Tuning a minibinder against a Dermacoccus SRPBCC family protein

The target, an SRPBCC family protein from Dermacoccus: MTTNSDALSEGRIRMDASCARVLDVVLDLPAYPQWSKDVARAVVLSRTPSGDVDQAQLTFASGPFKDVVTLAYTVARRADRARVAWQLVEAQHIEAMQGHYDLRADGDATDVAYALHARPGFPLHTALRRKVETQIITAALDALKAQAEAPDLDHGGANATA

The starting binder, 90 residues long: NDEEEEEAIRSYARSIFRAGSLVEAPAAAFGAGPIFAAAGAAKSDEEEEEELMEELIRQLEELVRSGQATETARLFLRVLRVLRELRRQQ

The two are predicted to dock like this:
């Protein structure tokens, strides 16, 4: 079945973590290298007056592939949901990249949707590109779920106060 | 430098092959979102992954033949060809 949503690749997952916790993991860009293996470095370049990330620079490195990208972020929050959107400002190789997370609280858990559009600078037939995007989305959601649900993977969370 | 690049490609392809998931290479080539850590642990249908890899190779080879391949596309194709060879030897 074909709809407008088929123009964007999207995936969904339920995470056994609060919406606030999932949002914190998504927005803690400097921590990404600790749990996202292809992110070698992430730096917040600027913040909005409210303190939300505005622009960030990420270094993606996986084997022979490397790109240094600048992303612009938009963060919106409501009582029981949040949206984090990002789009490419500049990259060395990637032609276009944009996506967003939609977080919706469901009791003590969170329903997470992730949508991605990526043009790596070379064309592929749409069906193949969407298969690749779907697999990327699934892997990204699985990794975020693992990080958000992990009680002992939080940066500094294991340190002893005694 | 050509020798160093070739070794980097082979080393990368071997690491992906050892992890058992082909999704990692496409995600890297696409500059996929910020999250990727668990891809090597996930198991999928080997036949479906094989079909995806072969179709990617076919389309990338056509881009090369038509003069439309970028540097990233050529690199991706080289990685995929090594992966295909490794899987065929298994």
């Amino acid at each position: 079945m074909t709809t407008n949503s088929d123009a964007l690749s999207e995936g969904r997952i339920r995470m056994d973590a609060s919406c606030a916790r999932v949002l914190d993991v998504v927005l803690d860009l400097p921590a990404y290298p600790q749990w996202s293996k292809d992110v070698a470095r992430a730096v917040v370049l600027s913040r909005t007056p409210s303190g939300d990330v505005d622009q960030a620079q990420l270094t993606f490195a996986s084997g022979p592939f490397k790109d240094v990208v600048t992303l612009a972020y938009t963060v919106a929050r409501r009582a029981d949901r949040a949206r984090v959107a990002w789009q490419l400002v500049e990259a060395q190789h990637i032609e276009a990249m944009q996506g967003h997370y939609d977080l919706r609280a469901d009791g003590d858990a969170t329903d997470v949707a992730y949508a991605l559009h990526a043009r790596p600078g070379f064309p592929l037939h749409t069906a193949l590109r969407r298969k690749v995007e779907t697999q990327i989305i699934t892997a990204a959601l699985d990794a975020l779920k693992a990080q958000a649900e992990a009680p002992d993977l939080d940066h500094g969370g294991a340190n002893a106060t005694a | 430098n050509d020798e160093e690049e070739e070794e980097a490609i082979r080393s990368y392809a071997r690491s992906i092959f050892r992890a058992g998931s082909l999704v990692e290479a496409p995600a890297a080539a696409f500059g996929a979102g910020p999250i990727f850590a668990a891809a090597g642990a996930a198991k999928s249908d080997e036949e479906e992954e094989e079909e995806l890899m072969e179709e990617l190779i076919r389309q990338l080879e056509e881009l090369v033949r038509s003069g439309q391949a970028t540097e990233t596309a050529r690199l991706f194709l080289r990685v995929l060809r090594v992966l295909r060879e490794l899987r065929r030897q298994q």

The target's site was largely hydrophobic. It included loops carrying Pro64, Phe122 and Leu124, strand residues such as Phe60, Phe65, Trp86 and Tyr114, and a helical face bearing Leu128, Val132 and Ile136. A loop from Ser36 to Asp38 offered polar groups. The binder met this surface with four helices and the loop following helix 2. All structures and outcomes here were computed from predicted complexes, and none was measured.

Each mutant was built on the best design so far, called the reference, and compared with it. Replacements always refer to the binder.

The first mutant, p.Phe36Tyr, altered a loop residue that touched target Ala139 and made a backbone hydrogen bond with target Ser36. For predicted binding, it was essentially inconsequential. The tyrosine held no consistent contact, suggesting that the phenylalanine had contributed little.

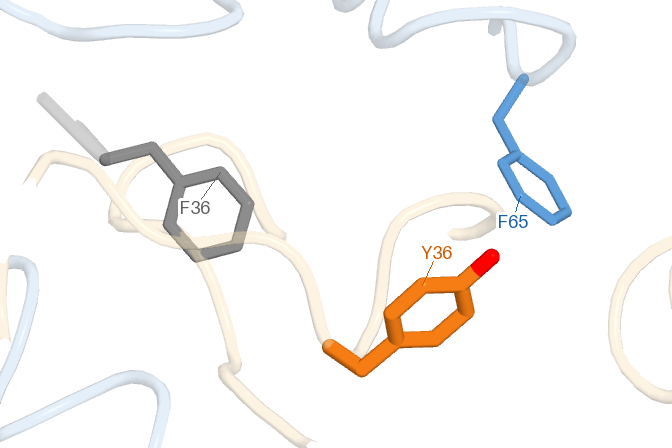
Binder p.Phe36Tyr near target Phe65, with the old binder overlaid on the new pose, the old side chain gray, the new one orange and the target blue. Only one of the repeated predictions is pictured each time, with dashes for its possible hydrogen bonds; the discussion ignores those that don't recur across predictions.

In p.Val23Ile/p.Leu56Lys, the original residues lay against target Gln135 and Leu128, respectively. The target was expected to be bound far worse than by the reference. No reliable pose emerged. Placing a charge against leucine may have been costly, but the replacements were not separated.

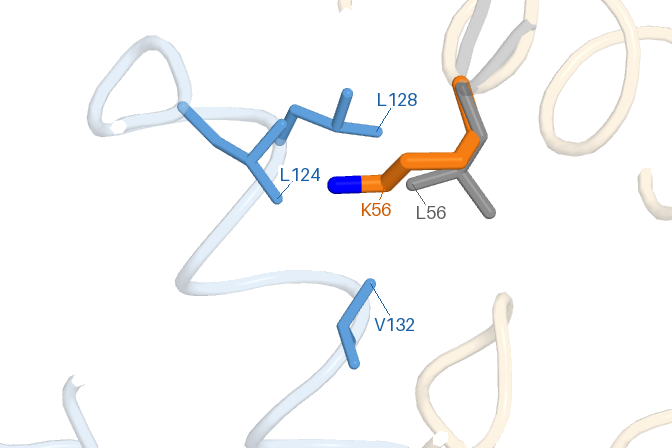
Binder p.Leu56Lys, overlaid on the earlier pose, with target Leu124, Leu128 and Val132.

Next, p.Ala29Val enlarged a helix 2 residue resting on target Phe65. Relative to the reference, it seemed to favor complex formation in the model. Valine reached both Phe65 and Phe122 of the target, probably filling space between their rings. This mutant became the reference.

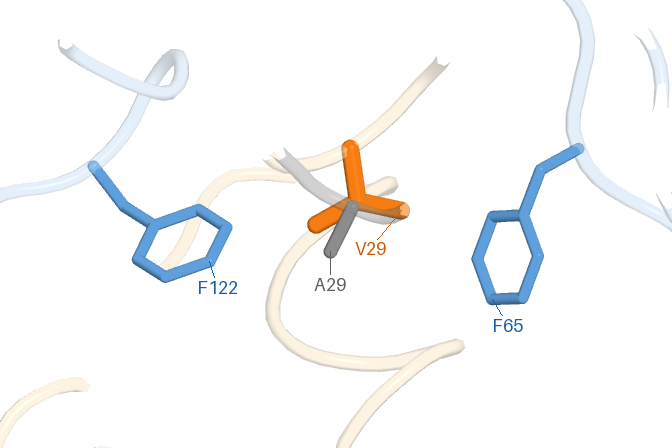
Binder p.Ala29Val with target Phe65 and Phe122.

The loop replacement p.Ala37Asn changed a residue whose backbone hydrogen-bonded to that of target Lys37. It made little difference to computed binding. The bond persisted, as might be expected of an interaction that needs no side chain.

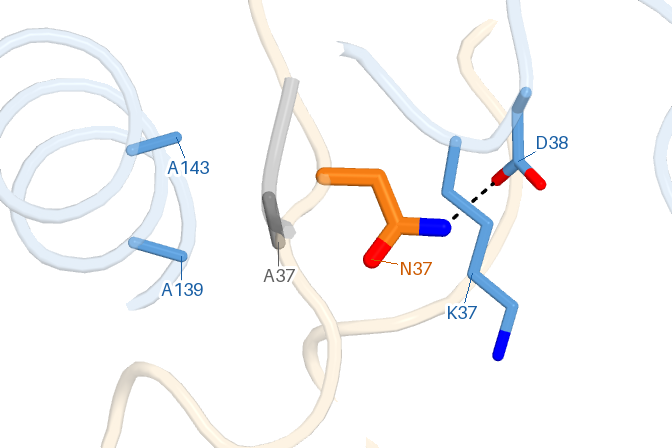
Binder p.Ala37Asn with target Lys37, Asp38, Ala139 and Ala143.

Before p.Ile35Gln, the loop isoleucine nestled among target Tyr32, Trp35, Tyr101, Ala140 and Leu144. Afterward, the target was predicted to be bound less well. Glutamine hydrogen-bonded to target Tyr101 and the Ala140 backbone but lost Leu144. Those bonds perhaps failed to repay the cost of removing an amide from water.

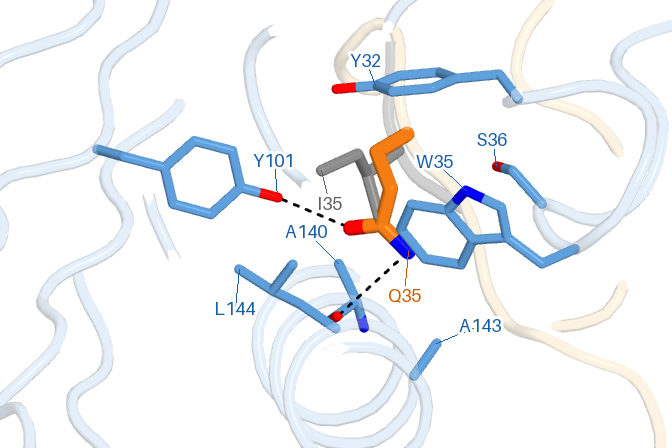
Binder p.Ile35Gln with target Tyr32, Trp35, Tyr101, Ala140 and Leu144.

In p.Ala28Asn/p.Ala39Phe, the helix 2 alanine had touched target Phe60, Phe65 and Lys66, while the loop alanine had no regular partner. The pair seemed to strongly disfavor the modelled complex. The binder sat differently, its Asn28 only grazing target Phe60 and its Phe39 finding no lasting contact. A larger polar group may have fitted poorly against the aromatic rings, though neither replacement was tested alone.

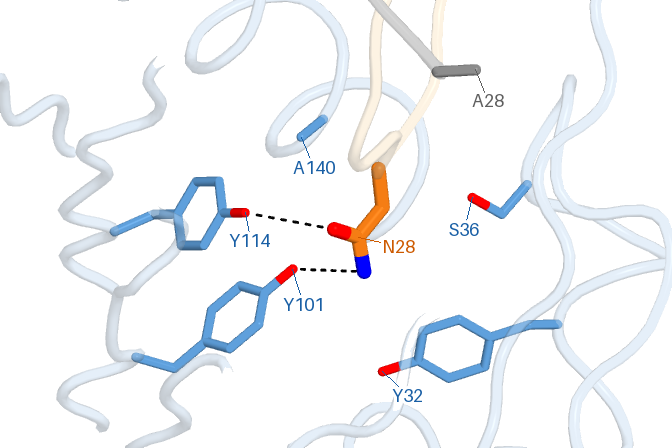
Binder p.Ala28Asn with target Tyr32, Tyr101 and Tyr114, the old binder overlaid on the new pose.

The serine replaced in p.Ser44Val lay in the loop without a stable target contact. For predicted binding, the change was about neutral. Valine found no partner either, which likely explained the indifference.

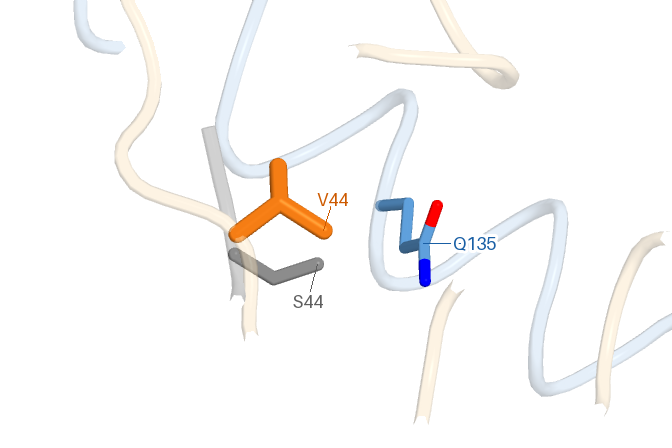
Binder p.Ser44Val with target Gln135.

The mutant p.Pro34Val removed a loop proline lying against target Tyr32, Leu71 and Trp86. The target was expected to be held far less well than by the reference. Valine made no persistent contact, the binder shifted, and the backbone hydrogen bond between binder Ala32 and target Tyr114 disappeared. Proline's ring restricts the backbone and may have held the loop in shape.

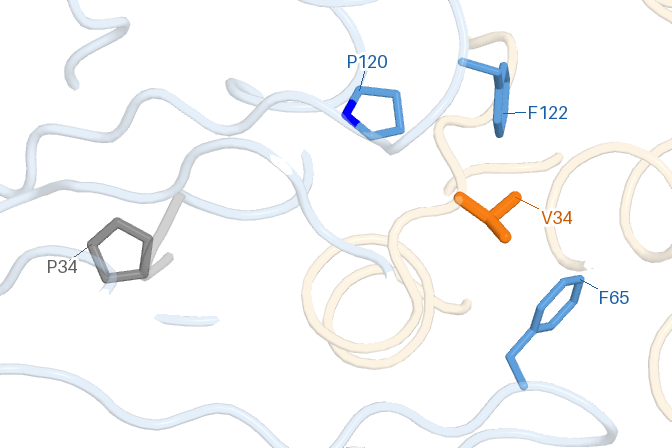
Binder p.Pro34Val with target Phe65, Pro120 and Phe122, the old binder overlaid on the new pose.

In helix 2, p.Val23Leu/p.Phe30Trp replaced a valine touching target Gln135 and a phenylalanine touching target Pro120 and Val132. Together they appeared to disfavor complex formation in the prediction. Leucine kept the valine's partner, tryptophan traded target Pro120 for Ile136, and binder Ala28 left target Phe60 and Phe65. Extra bulk at either position may have nudged the helix.

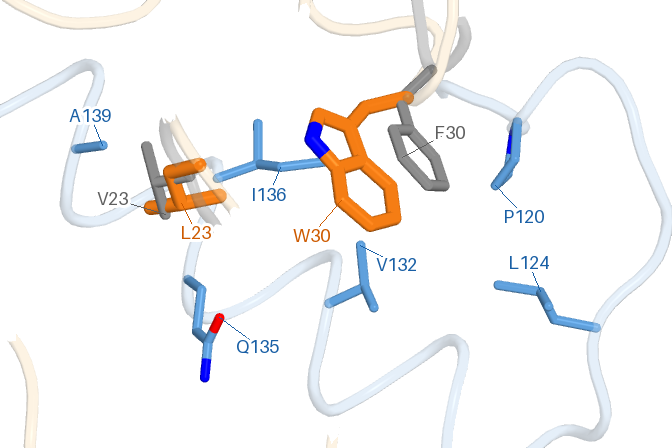
Binder p.Val23Leu/p.Phe30Trp with target Pro120, Val132, Gln135 and Ile136.

In helix 3, p.Leu56Glu/p.Leu63Phe replaced one leucine contacting target Leu124 and Leu128 and another contacting target Phe122 and Pro123. For computed binding, this was harmful. The pose shifted, and glutamate lost target Leu128 while hydrogen-bonding to the target His125 backbone. Phenylalanine kept the old partners. Charge on a hydrophobic patch was a plausible cause, though not an isolated one.

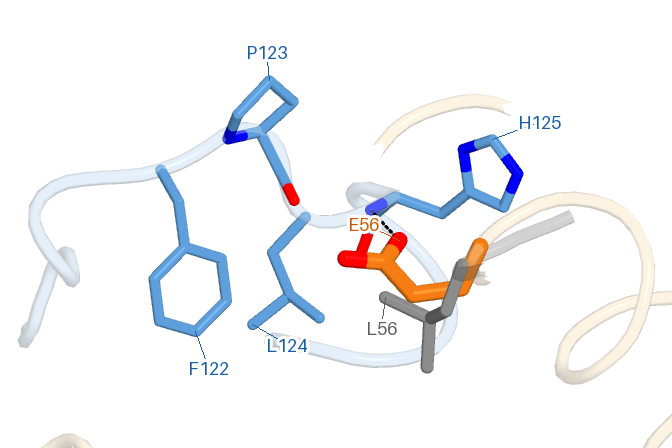
Binder p.Leu56Glu with target Phe122 through His125, the old binder overlaid on the new pose.

Before p.Ala32Ile/p.Leu52Met, the loop alanine touched target Ile136 and made its backbone hydrogen bond with target Tyr114, while the helix 3 leucine met target Lys131. Afterward, the target was predicted to be bound much more poorly. Isoleucine lost the alanine's interactions and merely brushed target Phe60 and Met97, whereas methionine added target Val132. The loop may have lacked room for a branched side chain, but the pairing left this uncertain.

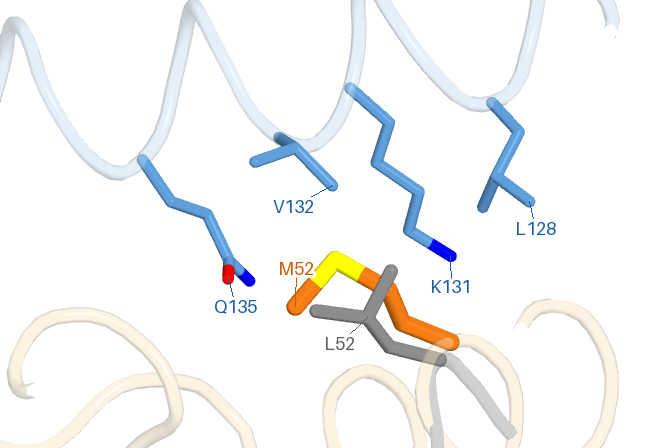
Binder p.Leu52Met with target Leu128, Lys131, Val132 and Gln135.

The replacement p.Leu56Val shortened the side chain lying on target Leu124 and Leu128. Relative to the reference, it seemed to disfavor the computed complex. Valine held neither contact, suggesting that this position needed reach as well as hydrophobicity.

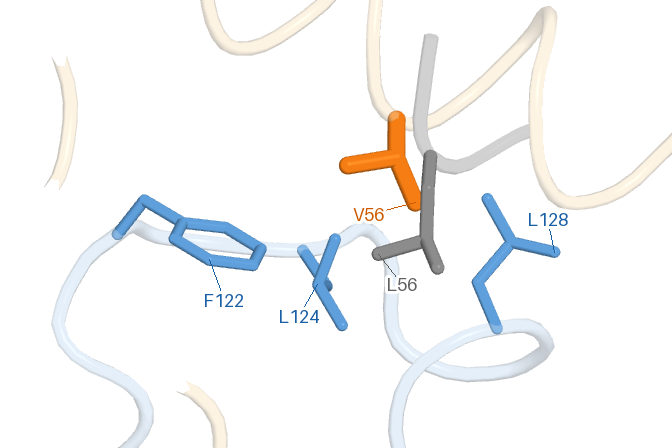
Binder p.Leu56Val with target Phe122, Leu124 and Leu128.

In p.Ala27Arg, the helix 2 alanine had touched target Asp38 and Phe60, with a backbone hydrogen bond to the former. The replacement was detrimental to predicted binding. Arginine formed a salt bridge with target Asp38 and touched target Ile136, but binder Ala28 and Ile35 lost some packing. The charge pair apparently did not make up for a poorer fit.

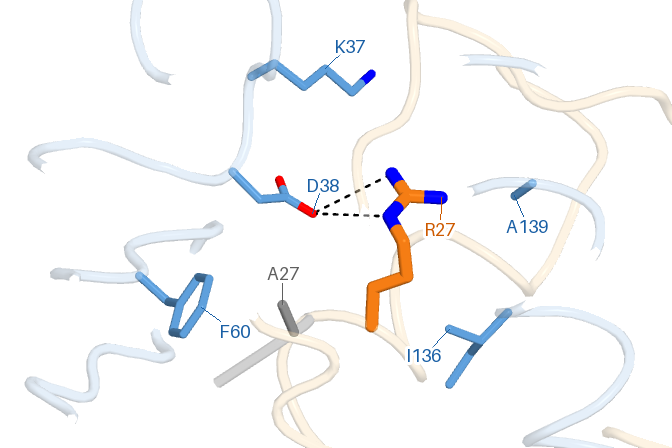
Binder p.Ala27Arg with target Asp38, Phe60 and Ile136.

The phenylalanine replaced in p.Phe36Ile now lay against target Lys37, Asp38 and Ile136, with its backbone hydrogen bond to target Ser36. Following the change, the target was expected to be bound better than by the reference. Isoleucine kept that bond, added one between its backbone and that of target Lys37, and contacted target Lys37, Val39 and Phe60. Its compact shape may have suited the target loop better than either aromatic ring. It was carried forward with p.Ala29Val.

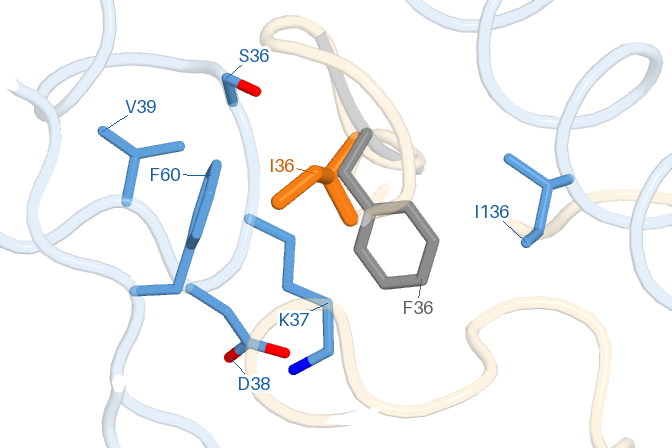
Binder p.Phe36Ile with target Ser36, Lys37, Val39 and Phe60.

In helix 4, p.Val79Thr swapped a methyl for a hydroxyl on a residue touching target Phe65. It seemed to leave modelled complex formation about unchanged. Threonine only skimmed the ring, so this contact was probably peripheral.

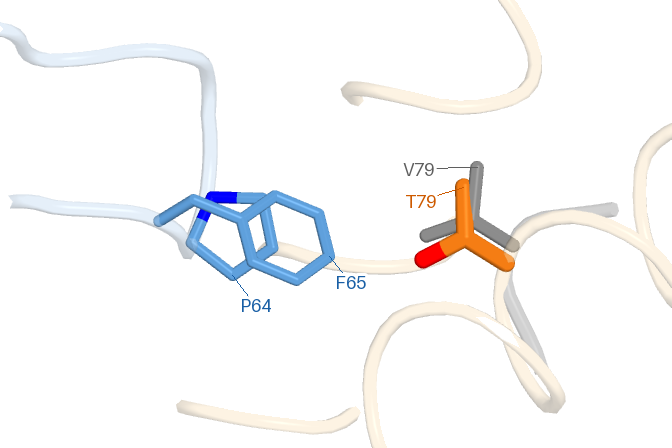
Binder p.Val79Thr with target Pro64 and Phe65.

In p.Pro26Leu/p.Ile35Gln, the helix 2 proline had touched target Phe65, and the isoleucine still occupied its pocket by target Trp35 and Tyr101. For predicted binding, the pair was beneficial and was kept. Leucine lay against target Val132, Gln135 and Ile136, glutamine moved to target Trp86 and Tyr114, and binder Glu24 gained a hydrogen bond to target Ser62. Since p.Ile35Gln alone had hurt an earlier reference, leucine may have outweighed it or helped it settle elsewhere. Without a test of p.Pro26Leu alone, the credit belonged to the pair.

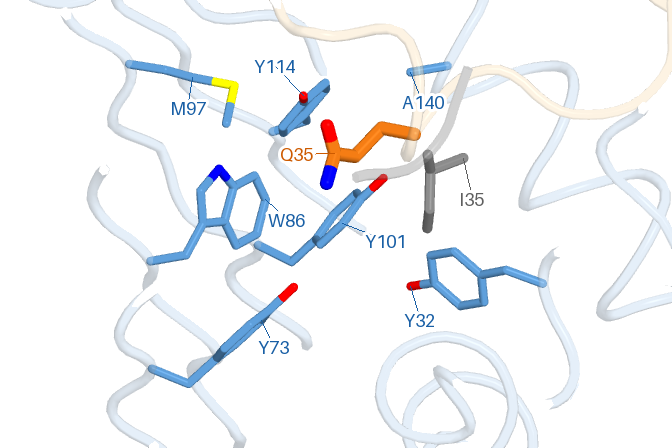
Binder p.Ile35Gln with target Tyr32, Trp86, Tyr101 and Tyr114.

The best design overall was p.Pro26Leu/p.Ala29Val/p.Ile35Gln/p.Phe36Ile. Its interface was confidently modelled, and it was predicted to bind far better than the starting design.

Its sequence: NDEEEEEAIRSYARSIFRAGSLVEALAAVFGAGPQIAAAGAAKSDEEEEEELMEELIRQLEELVRSGQATETARLFLRVLRVLRELRRQQ

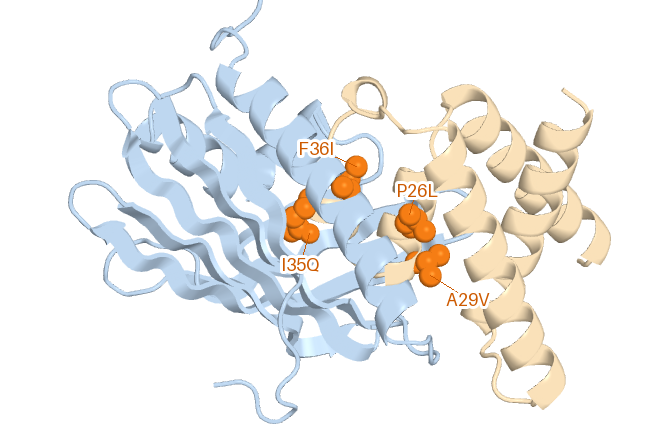
The final complex, with the target pale blue, the binder pale orange and the side chains that differ from the start as orange spheres.

Taken together, the predictions favored closely fitted hydrophobic side chains. Binder Tyr12, Ala28, Val29 and helix 4 gathered around target Phe65, with valine preferred over alanine at position 29, where it also reached target Phe122. Binder Leu26 and Phe30 covered target Val132 and Ile136, and binder position 56 did best with leucine's reach toward target Leu128. In the binder loop, the predictions favored proline at 34 and isoleucine at 36, while glutamine at 35 was supported only alongside Leu26 and Ile36.

Binder positions 37, 44 and 79 tolerated the replacements tried. The predictions argued against arginine at 27 and valine at 34 or 56. Less certainly, because the evidence came from pairs, they also argued against charge at 56 and added bulk at 28, 30 or 32. A new hydrogen bond or salt bridge did not by itself ensure better predicted binding when nearby packing was lost.